# A minibinder against a ribonuclease P protein

The target was the protein component of ribonuclease P from Ilumatobacteraceae.

Target sequence: MIWRIRERDAFARLAREGSRIRTSSLWCTYLPDPGAEPPRLAFAIGRAVGPAVTRNRVRRRLRALLSTGVEPPPGWYLIGARPGVTELTFDQLRVELIALLAKIPSNSRTR

Starting binder: ERILELNVEEFYEVLKEYPEKKEALEEILKSVKELLKEGKPLIIFLADFKGNIFVIIEDEKEENILAIFFIDKEGNTYEIES

Predicted structure:
């Protein structure tokens, strides 16, 4: 289960203190937080990705994957997509998202 | 590093401090103007952390986020939705 980031202050904390990870088409800024259970997410889709229809499709694909078992640990996550994301099939996007999230420490002692 | 709370006129003046991000900020200003045409009173927060810029647009009561934009150090603009 995933929830939405709803507060302005969460984006400021992510910007100031977040850890950054990336793959070729995706990036993520995140803050581990045991109190943020379920994890809270937002999606940053680059304007160069295309028109709103295209950007909405990318966001829907990412949300679907995160809802079907590609779920990060408790915390706050801003997941970004670069224009190259439109070249990926759904399965290729799944693989890249798994690779992205695998860069997050699997337990909180690896901070 | 700074966080500014701005009305629309103040936002326009602050844009002058970021000539290297002019095109990106002008696109955001268009979105602000469209929200104003819908009759929504607005508060604009600009957060600048080492050249990574968030622009967060809220209603006047600060109860609802209406739009969020992110401009990275390279000038790429992102629309953020939760």

No binding measurements enter this account; every structure and every effect was computed.

## The edge strand and its flanks

With E27D+E62F+F70M, the binder was predicted to grip the target about as well as before. Its Glu27 and Glu62 had formed salt bridges with target Arg47 and Arg8, which their replacements only grazed, while Met70 took over Phe70's place against target Trp27. Those bridges seemed dispensable, and the starting design remained the running best.

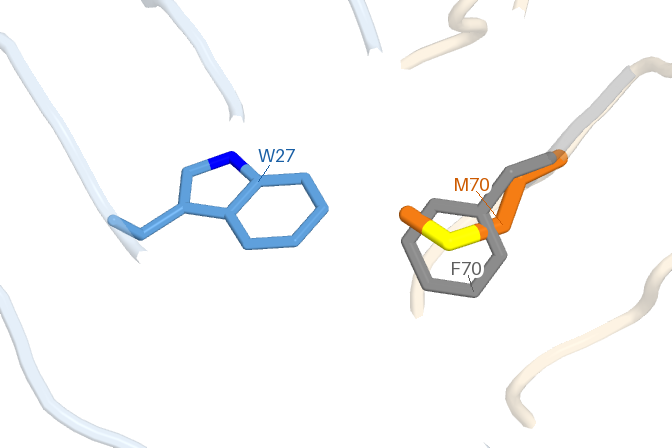
F70M beside target Trp27, with the old side chain gray, the new one orange and target residues blue. These views use one predicted model apiece and draw its polar contacts as dashes; the text goes by what most predictions agree on, which may be fewer bonds.

The next candidate, F54Y+E79D, was probably a better binder, by prediction. Binder Tyr54 still lay against target Ala15 and Leu78 but no longer against Phe11. On the binder's last strand, the shorter Asp79 kept the backbone hydrogen bond to target Ile45 and the salt bridges to Arg47 and Arg55. Binder Ser31 also gained a hydrogen bond to that Arg47. These small shifts did not reveal which mutation helped, and both went into the running best.

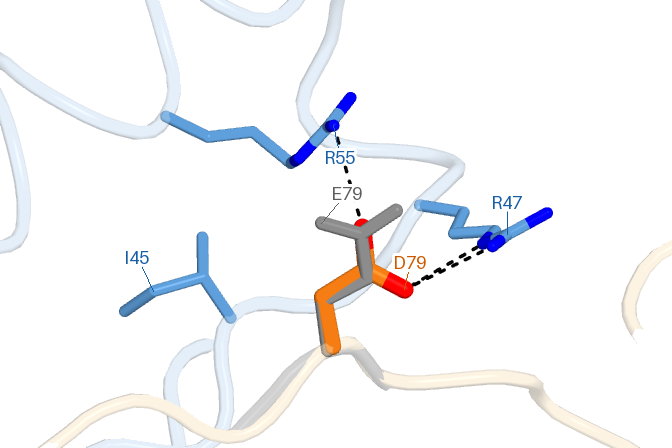
E79D with target Ile45, Arg47 and Arg55.

For the F45L+Y78R variant, predicted binding was far worse, and the binder could not be placed reliably. Its Phe45 had rested on target Arg8, while its Tyr78 had hydrogen-bonded to target Trp27 and covered Ala44, Ile45 and Gly46. Putting a cation on that largely nonpolar patch of an already basic protein was a plausible cause, though not an isolated one.

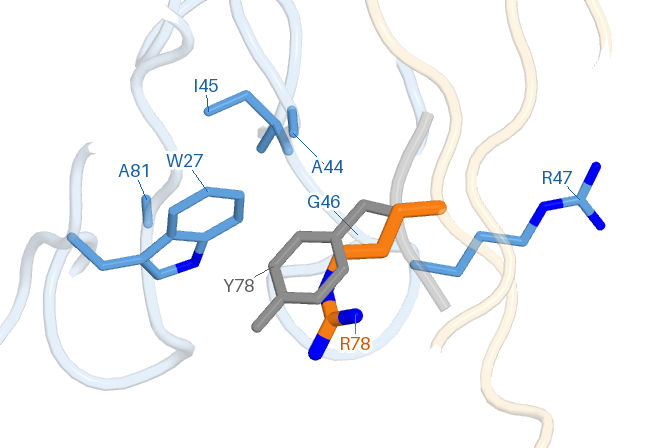
Y78R with target Trp27, Ala44, Ile45, Gly46 and Arg47.

Under P41K+A47I, the computed affinity hardly moved, and the pair was not kept. Neither binder position, one in a loop and one in the second strand, held a steady contact before or after. Elsewhere, binder Glu5 and Ile44 engaged target Arg8 as Phe45 let go, apparently an even trade.

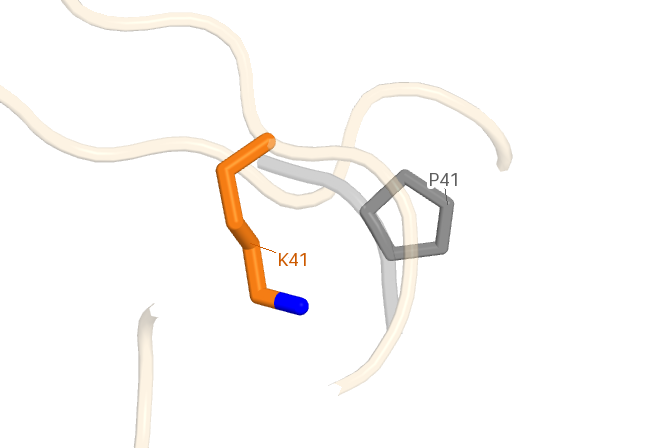
P41K, with the old binder laid onto the new pose and no target residue close enough to draw.

Next came I28Q+F45Q+Y78N, predicted to reduce binding sharply. Binder Gln28 just brushed target Arg47, and Gln45 still leaned on target Arg8. Binder Asn78 touched target Gly46 and hydrogen-bonded to its backbone, but lost the tyrosine's reach to Trp27, Ala44 and Ile45. A small amide was probably a poor substitute for a broad ring.

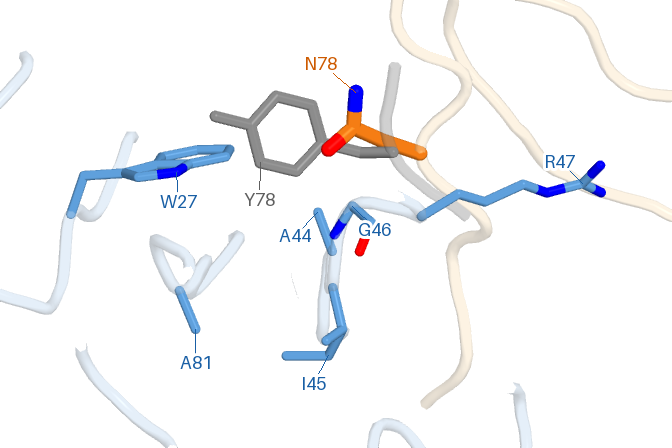
Y78N with target Trp27, Ala44, Ile45, Gly46 and Arg47.

## The target's arginines

With F69M+E81I, the modelled grip was about the same, so the running best stood. Binder position 69 remained at the fringe of target Arg47. Binder Ile81 gave up the salt bridge to target Arg59, yet still lay along that side chain and kept the backbone hydrogen bond to Phe43. The strand pairing there seemed to matter more than the charge.

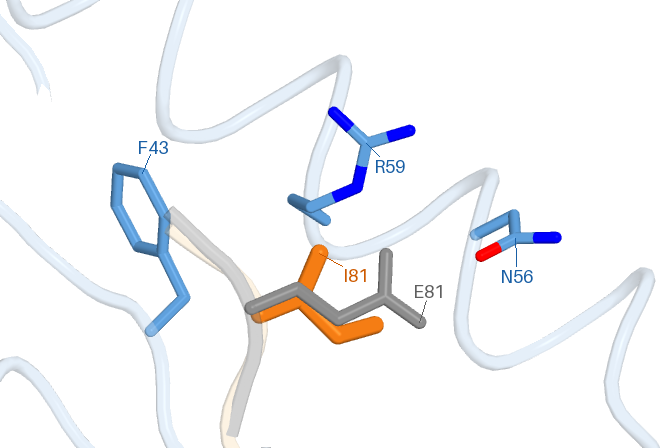
E81I with target Phe43, Asn56 and Arg59.

The prediction for I56A+I65M was a probably worse binder. Ile56, on the binder's third strand, had supported target Arg8, which alanine could not reach. Binder Met65 now made a firmer contact with that arginine than Ile65 had, but this apparently did not make up for the bulk removed from the sheet.

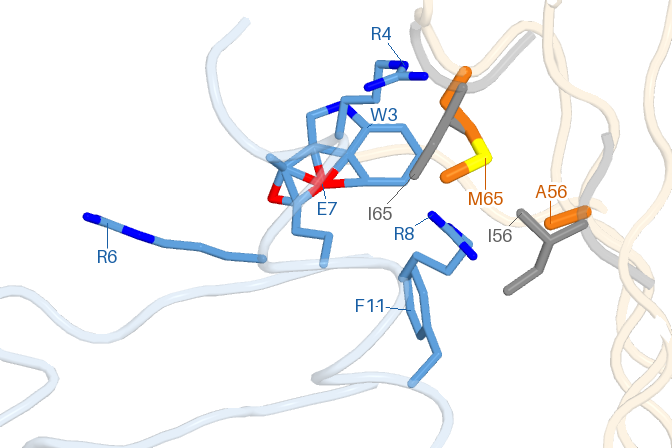
I56A+I65M with target Arg6, Glu7, Arg8 and Phe11.

For F45E+D79I, the interface was predicted to bind worse. Binder Glu45 exchanged ring packing against target Arg8 for a salt bridge. Binder Ile79 kept the backbone bond to target Ile45 and touched Arg55, but could not pair ionically with Arg47 or Arg55. Either the lost ring or the lost carboxylate could have been responsible.

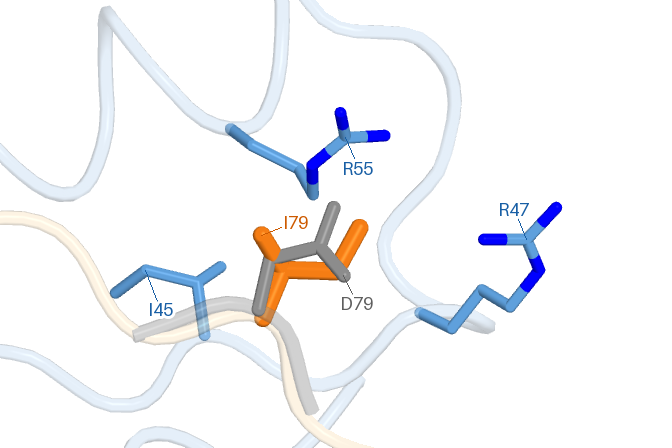
D79I with target Ile45, Arg47 and Arg55.

Under E58K+E81K+S82D, predicted affinity moved downward. Binder Lys58 lost the salt bridge to target Arg8, and Lys81 brought a positive charge close to target Arg59. The binder's terminal Asp82 gained a salt bridge to target Arg4 but lost the serine's hydrogen bond to the Ile5 backbone. Reversing charges that faced arginines probably outweighed the new bridge.

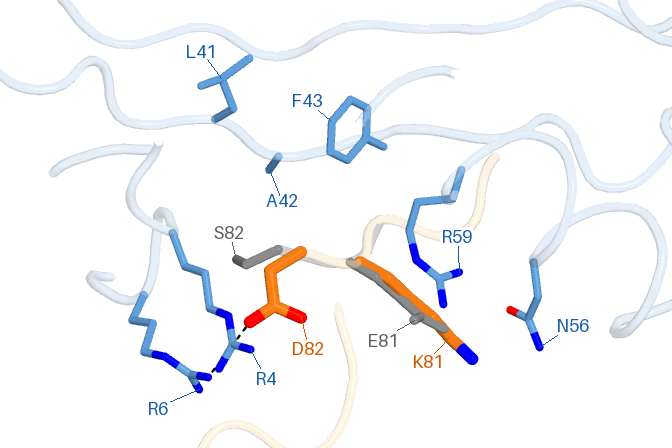
E81K+S82D with target Arg4, Phe43 and Arg59.

For E27S+I65V+S82N, the predicted call was reduced binding. Binder Ser27 gained hydrogen bonding to target Arg47, while Val65 withdrew from the Arg6 to Arg8 stretch of the target that isoleucine had skimmed. Binder Asn82 kept its contacts with target Arg4 and Ile5 but lost the backbone hydrogen bond to Arg63. The new polar contacts evidently did not compensate, and no single culprit emerged.

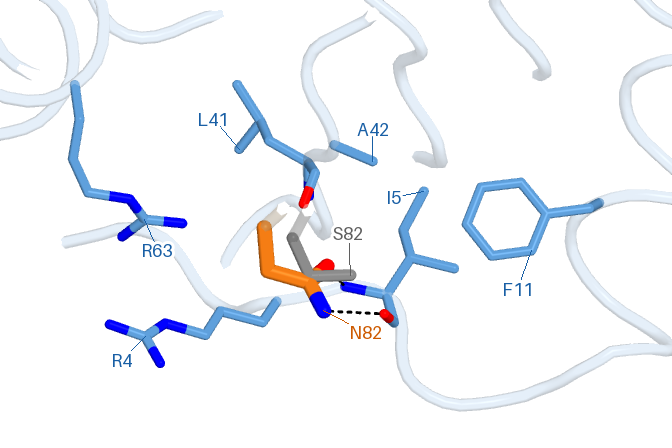
S82N with target Arg4, Ile5 and Arg63.

With T77D+E81Q, the binder was expected to hold the target about equally well, and neither mutation was retained. Binder Asp77 added a salt bridge to target Arg47, whose hydrogen bond with binder Ser31 disappeared. Binder Gln81 replaced the bridge to target Arg59 with a hydrogen bond. Both positions kept their backbone pairing, which may explain the indifference.

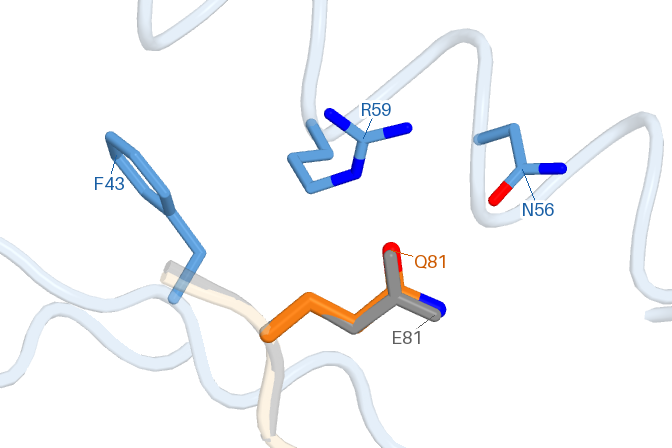
E81Q with target Phe43, Asn56 and Arg59.

## The nonpolar surface around target Phe11 and Trp27

F49Q+I80E was, by prediction, probably a far worse binder, with no dependable docked arrangement. Binder Phe49 had covered Ala12, Ala15 and Arg16 on a target helix, and Ile80 had sat among target Phe11, Ala44 and Leu78. Both mutations made nonpolar contacts polar, and burying a carboxylate at position 80 would be especially costly.

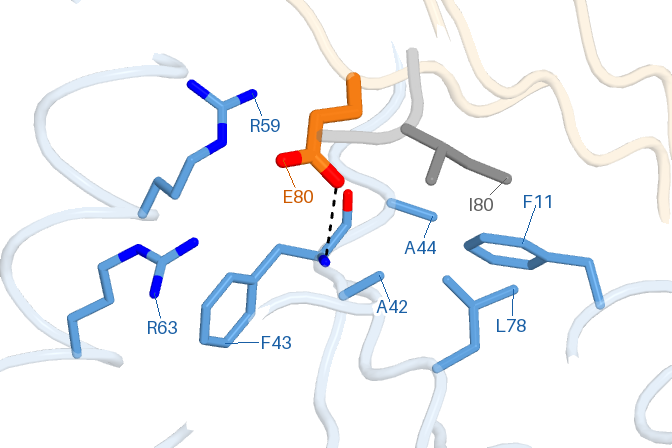
I80E with target Phe11, Ala44 and Leu78.

For the Y54F+I80F variant, the interface was predicted to bind far worse, and its geometry was uncertain. Binder Phe54 merely restored the starting residue facing target Ala15 and Leu78, which had been compatible with binding in the models. Suspicion therefore fell on binder Phe80, whose rigid ring may not have fitted where isoleucine met target Phe11 and Ala44.

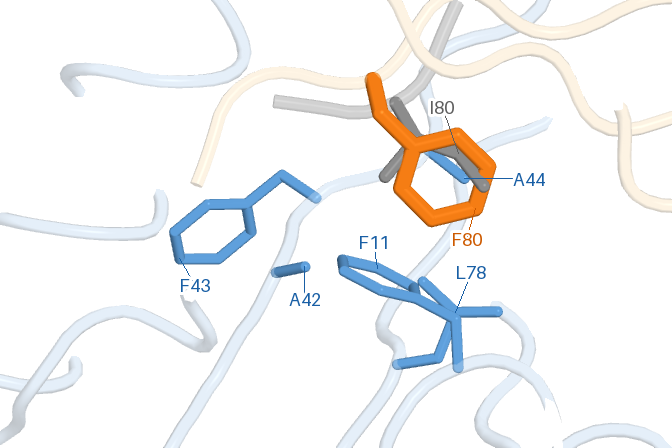
I80F with target Phe11, Ala44 and Leu78.

Under Y54W+Y78V+I80F, computed affinity fell steeply, again without a trustworthy complex. The binder now carried larger rings at positions 54 and 80, both formerly against target Leu78, while its Val78 lacked the length and hydroxyl that tyrosine had offered target Trp27. Every replacement was hydrophobic, suggesting that shape mattered too.

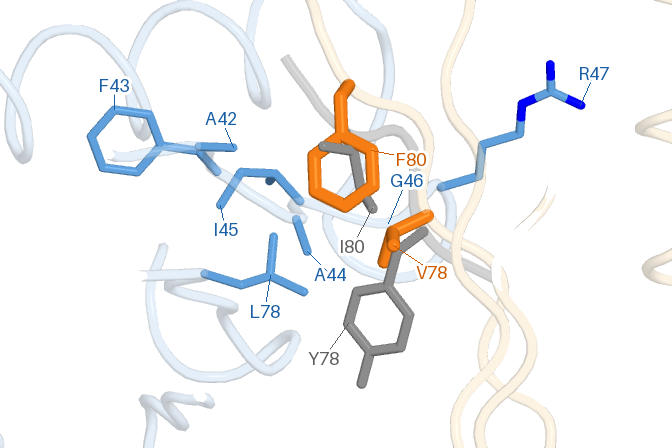
Y78V+I80F with target Ala44, Ile45, Gly46 and Leu78.

Y78K+E81Y was predicted to reduce binding severely and left the binder's placement unresolved. It removed the binder's ring from target Trp27 and its acid from target Arg59. Since isoleucine and glutamine had been tolerated at binder position 81, the loss of Tyr78 was the likelier cause, although a bulky Tyr81 could have contributed.

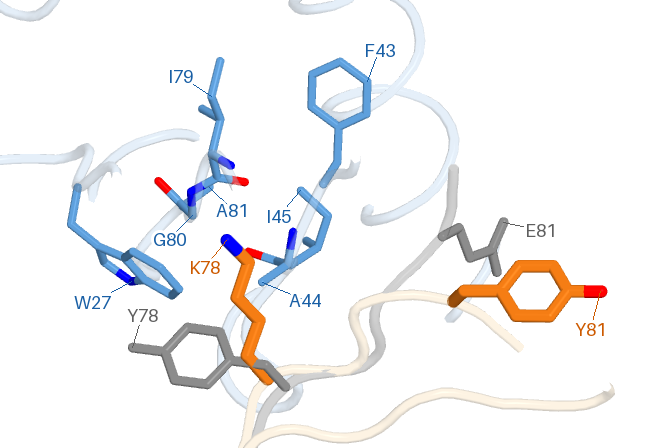
Y78K+E81Y laid onto the earlier design's pose, with target Trp27, Phe43, Ala44 and Ile45.

## The binder's sheet, helix and strand pairing

With A47I+I68A+T77L, the binder was predicted to grip better, and all three mutations entered the running best. Binder Leu77 kept threonine's backbone hydrogen bond and packing with target Arg47, perhaps suiting the arginine's aliphatic stem. Binder Ala68 gave up contact with target Phe11, and Ile47 made no steady contact. Binder Glu5 and Ile44 again took over from Phe45 at target Arg8, a shift also seen in candidates that had not improved. The contacts did not account for the gain.

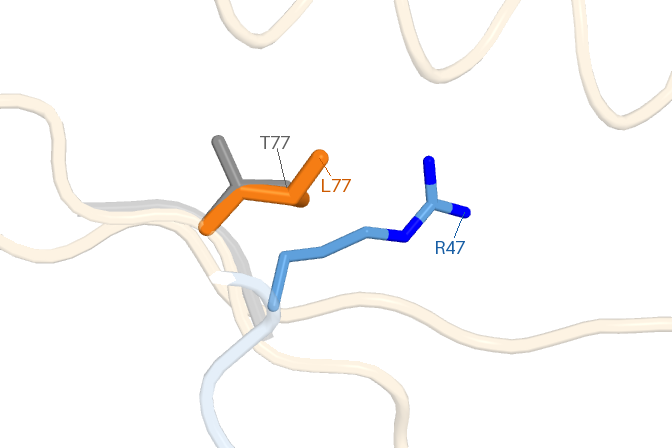
T77L beside target Arg47.

L29E+E60K was probably a better binder still, according to the prediction, and both mutations were carried forward. Neither position, one in the binder's second helix and one in a loop, touched the target steadily before or after. Elsewhere, binder Phe45 returned to target Arg8 and Phe49 to Ala15, and Ile47 reached target Ala12, while several peripheral contacts lapsed. Any benefit was presumably indirect, through the binder's fold or seating.

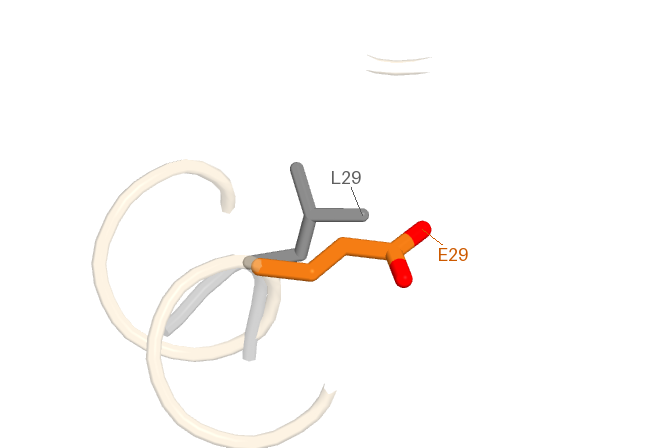
L29E, with no target residue close enough to draw.

For Y78K+I80V, the modelled interface bound far worse. Binder Lys78 lay across the same target residues as the tyrosine but lost the hydrogen bond to Trp27. The smaller binder Val80 kept target Phe11 and lost Ala44 and Leu78. Touching the same surface was apparently no substitute for filling it with suitable chemistry, though the two effects could not be separated.

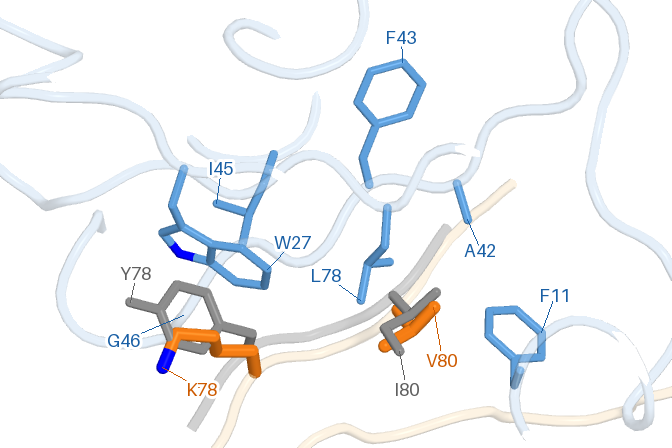
Y78K+I80V with target Phe11, Trp27, Ile45, Gly46 and Leu78.

Under D79N+E81L, predicted affinity dropped far, and no convincing complex formed. Binder Asp79 had bridged target Arg47 and Arg55, and Glu81 had lain against target Arg59, each also pairing through its backbone. Asparagine preserves aspartate's size without its charge, and position 81 had tolerated neutral residues in an earlier background. That pointed to the acid at 79, or to losing both acids together.

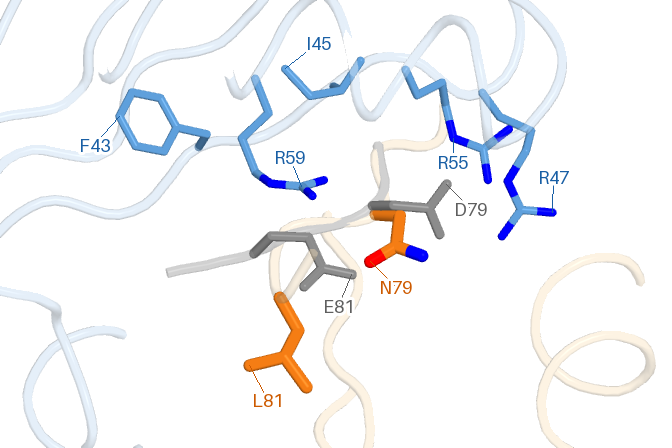
D79N+E81L laid onto the earlier design's pose, with target Phe43, Ile45, Arg47, Arg55 and Arg59.

## What this target wants from a binder

The best design overall carried L29E+A47I+F54Y+E60K+I68A+T77L+E79D. It was predicted to bind far better than the start, through a confidently modelled interface.

Final binder: ERILELNVEEFYEVLKEYPEKKEALEEIEKSVKELLKEGKPLIIFLIDFKGNIYVIIEDKKEENILAAFFIDKEGNLYDIES

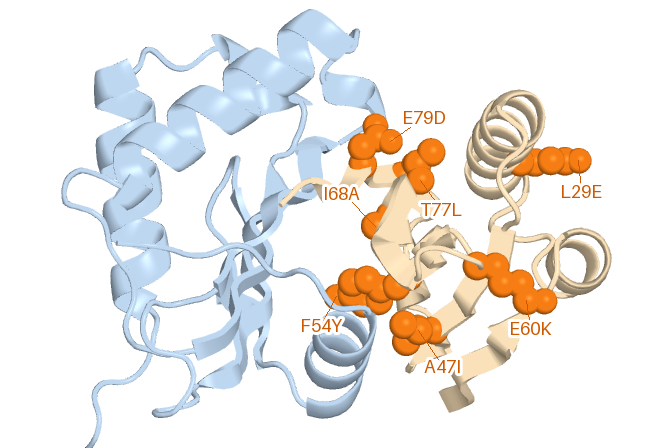
The whole final complex, with the target pale blue, the binder pale orange and side chains that differ from the start as orange spheres.

The predictions favored a binder strand that extends the target's sheet, with positions 77, 79 and 81 pairing through their backbones with target Arg47, Ile45 and Phe43. Between them, binder Tyr78 supplied a ring and a hydrogen bond for target Trp27, and Ile80 a medium-sized branched side chain for target Phe11, Ala44 and Leu78. Every candidate that altered either was predicted to be far worse, although each carried other mutations too.

The models also favored an acid at binder position 79, facing target Arg47 and Arg55. Positions 77 and 81 were more permissive, each accepting both acidic and aliphatic side chains in some candidates. Across the rest of the sheet, the best design set Phe45, Ile56 and Glu58 around target Arg8, with Ile47, Phe49 and Tyr54 covering the same target helix near Ala12 and Ala15.

The predictions argued against lysines facing the target's arginines, polar replacements on the nonpolar patches, and either enlarging or shrinking binder Ile80. An extra salt bridge at the rim was no guarantee of better predicted binding, and keeping the central strand's fit appeared to matter more.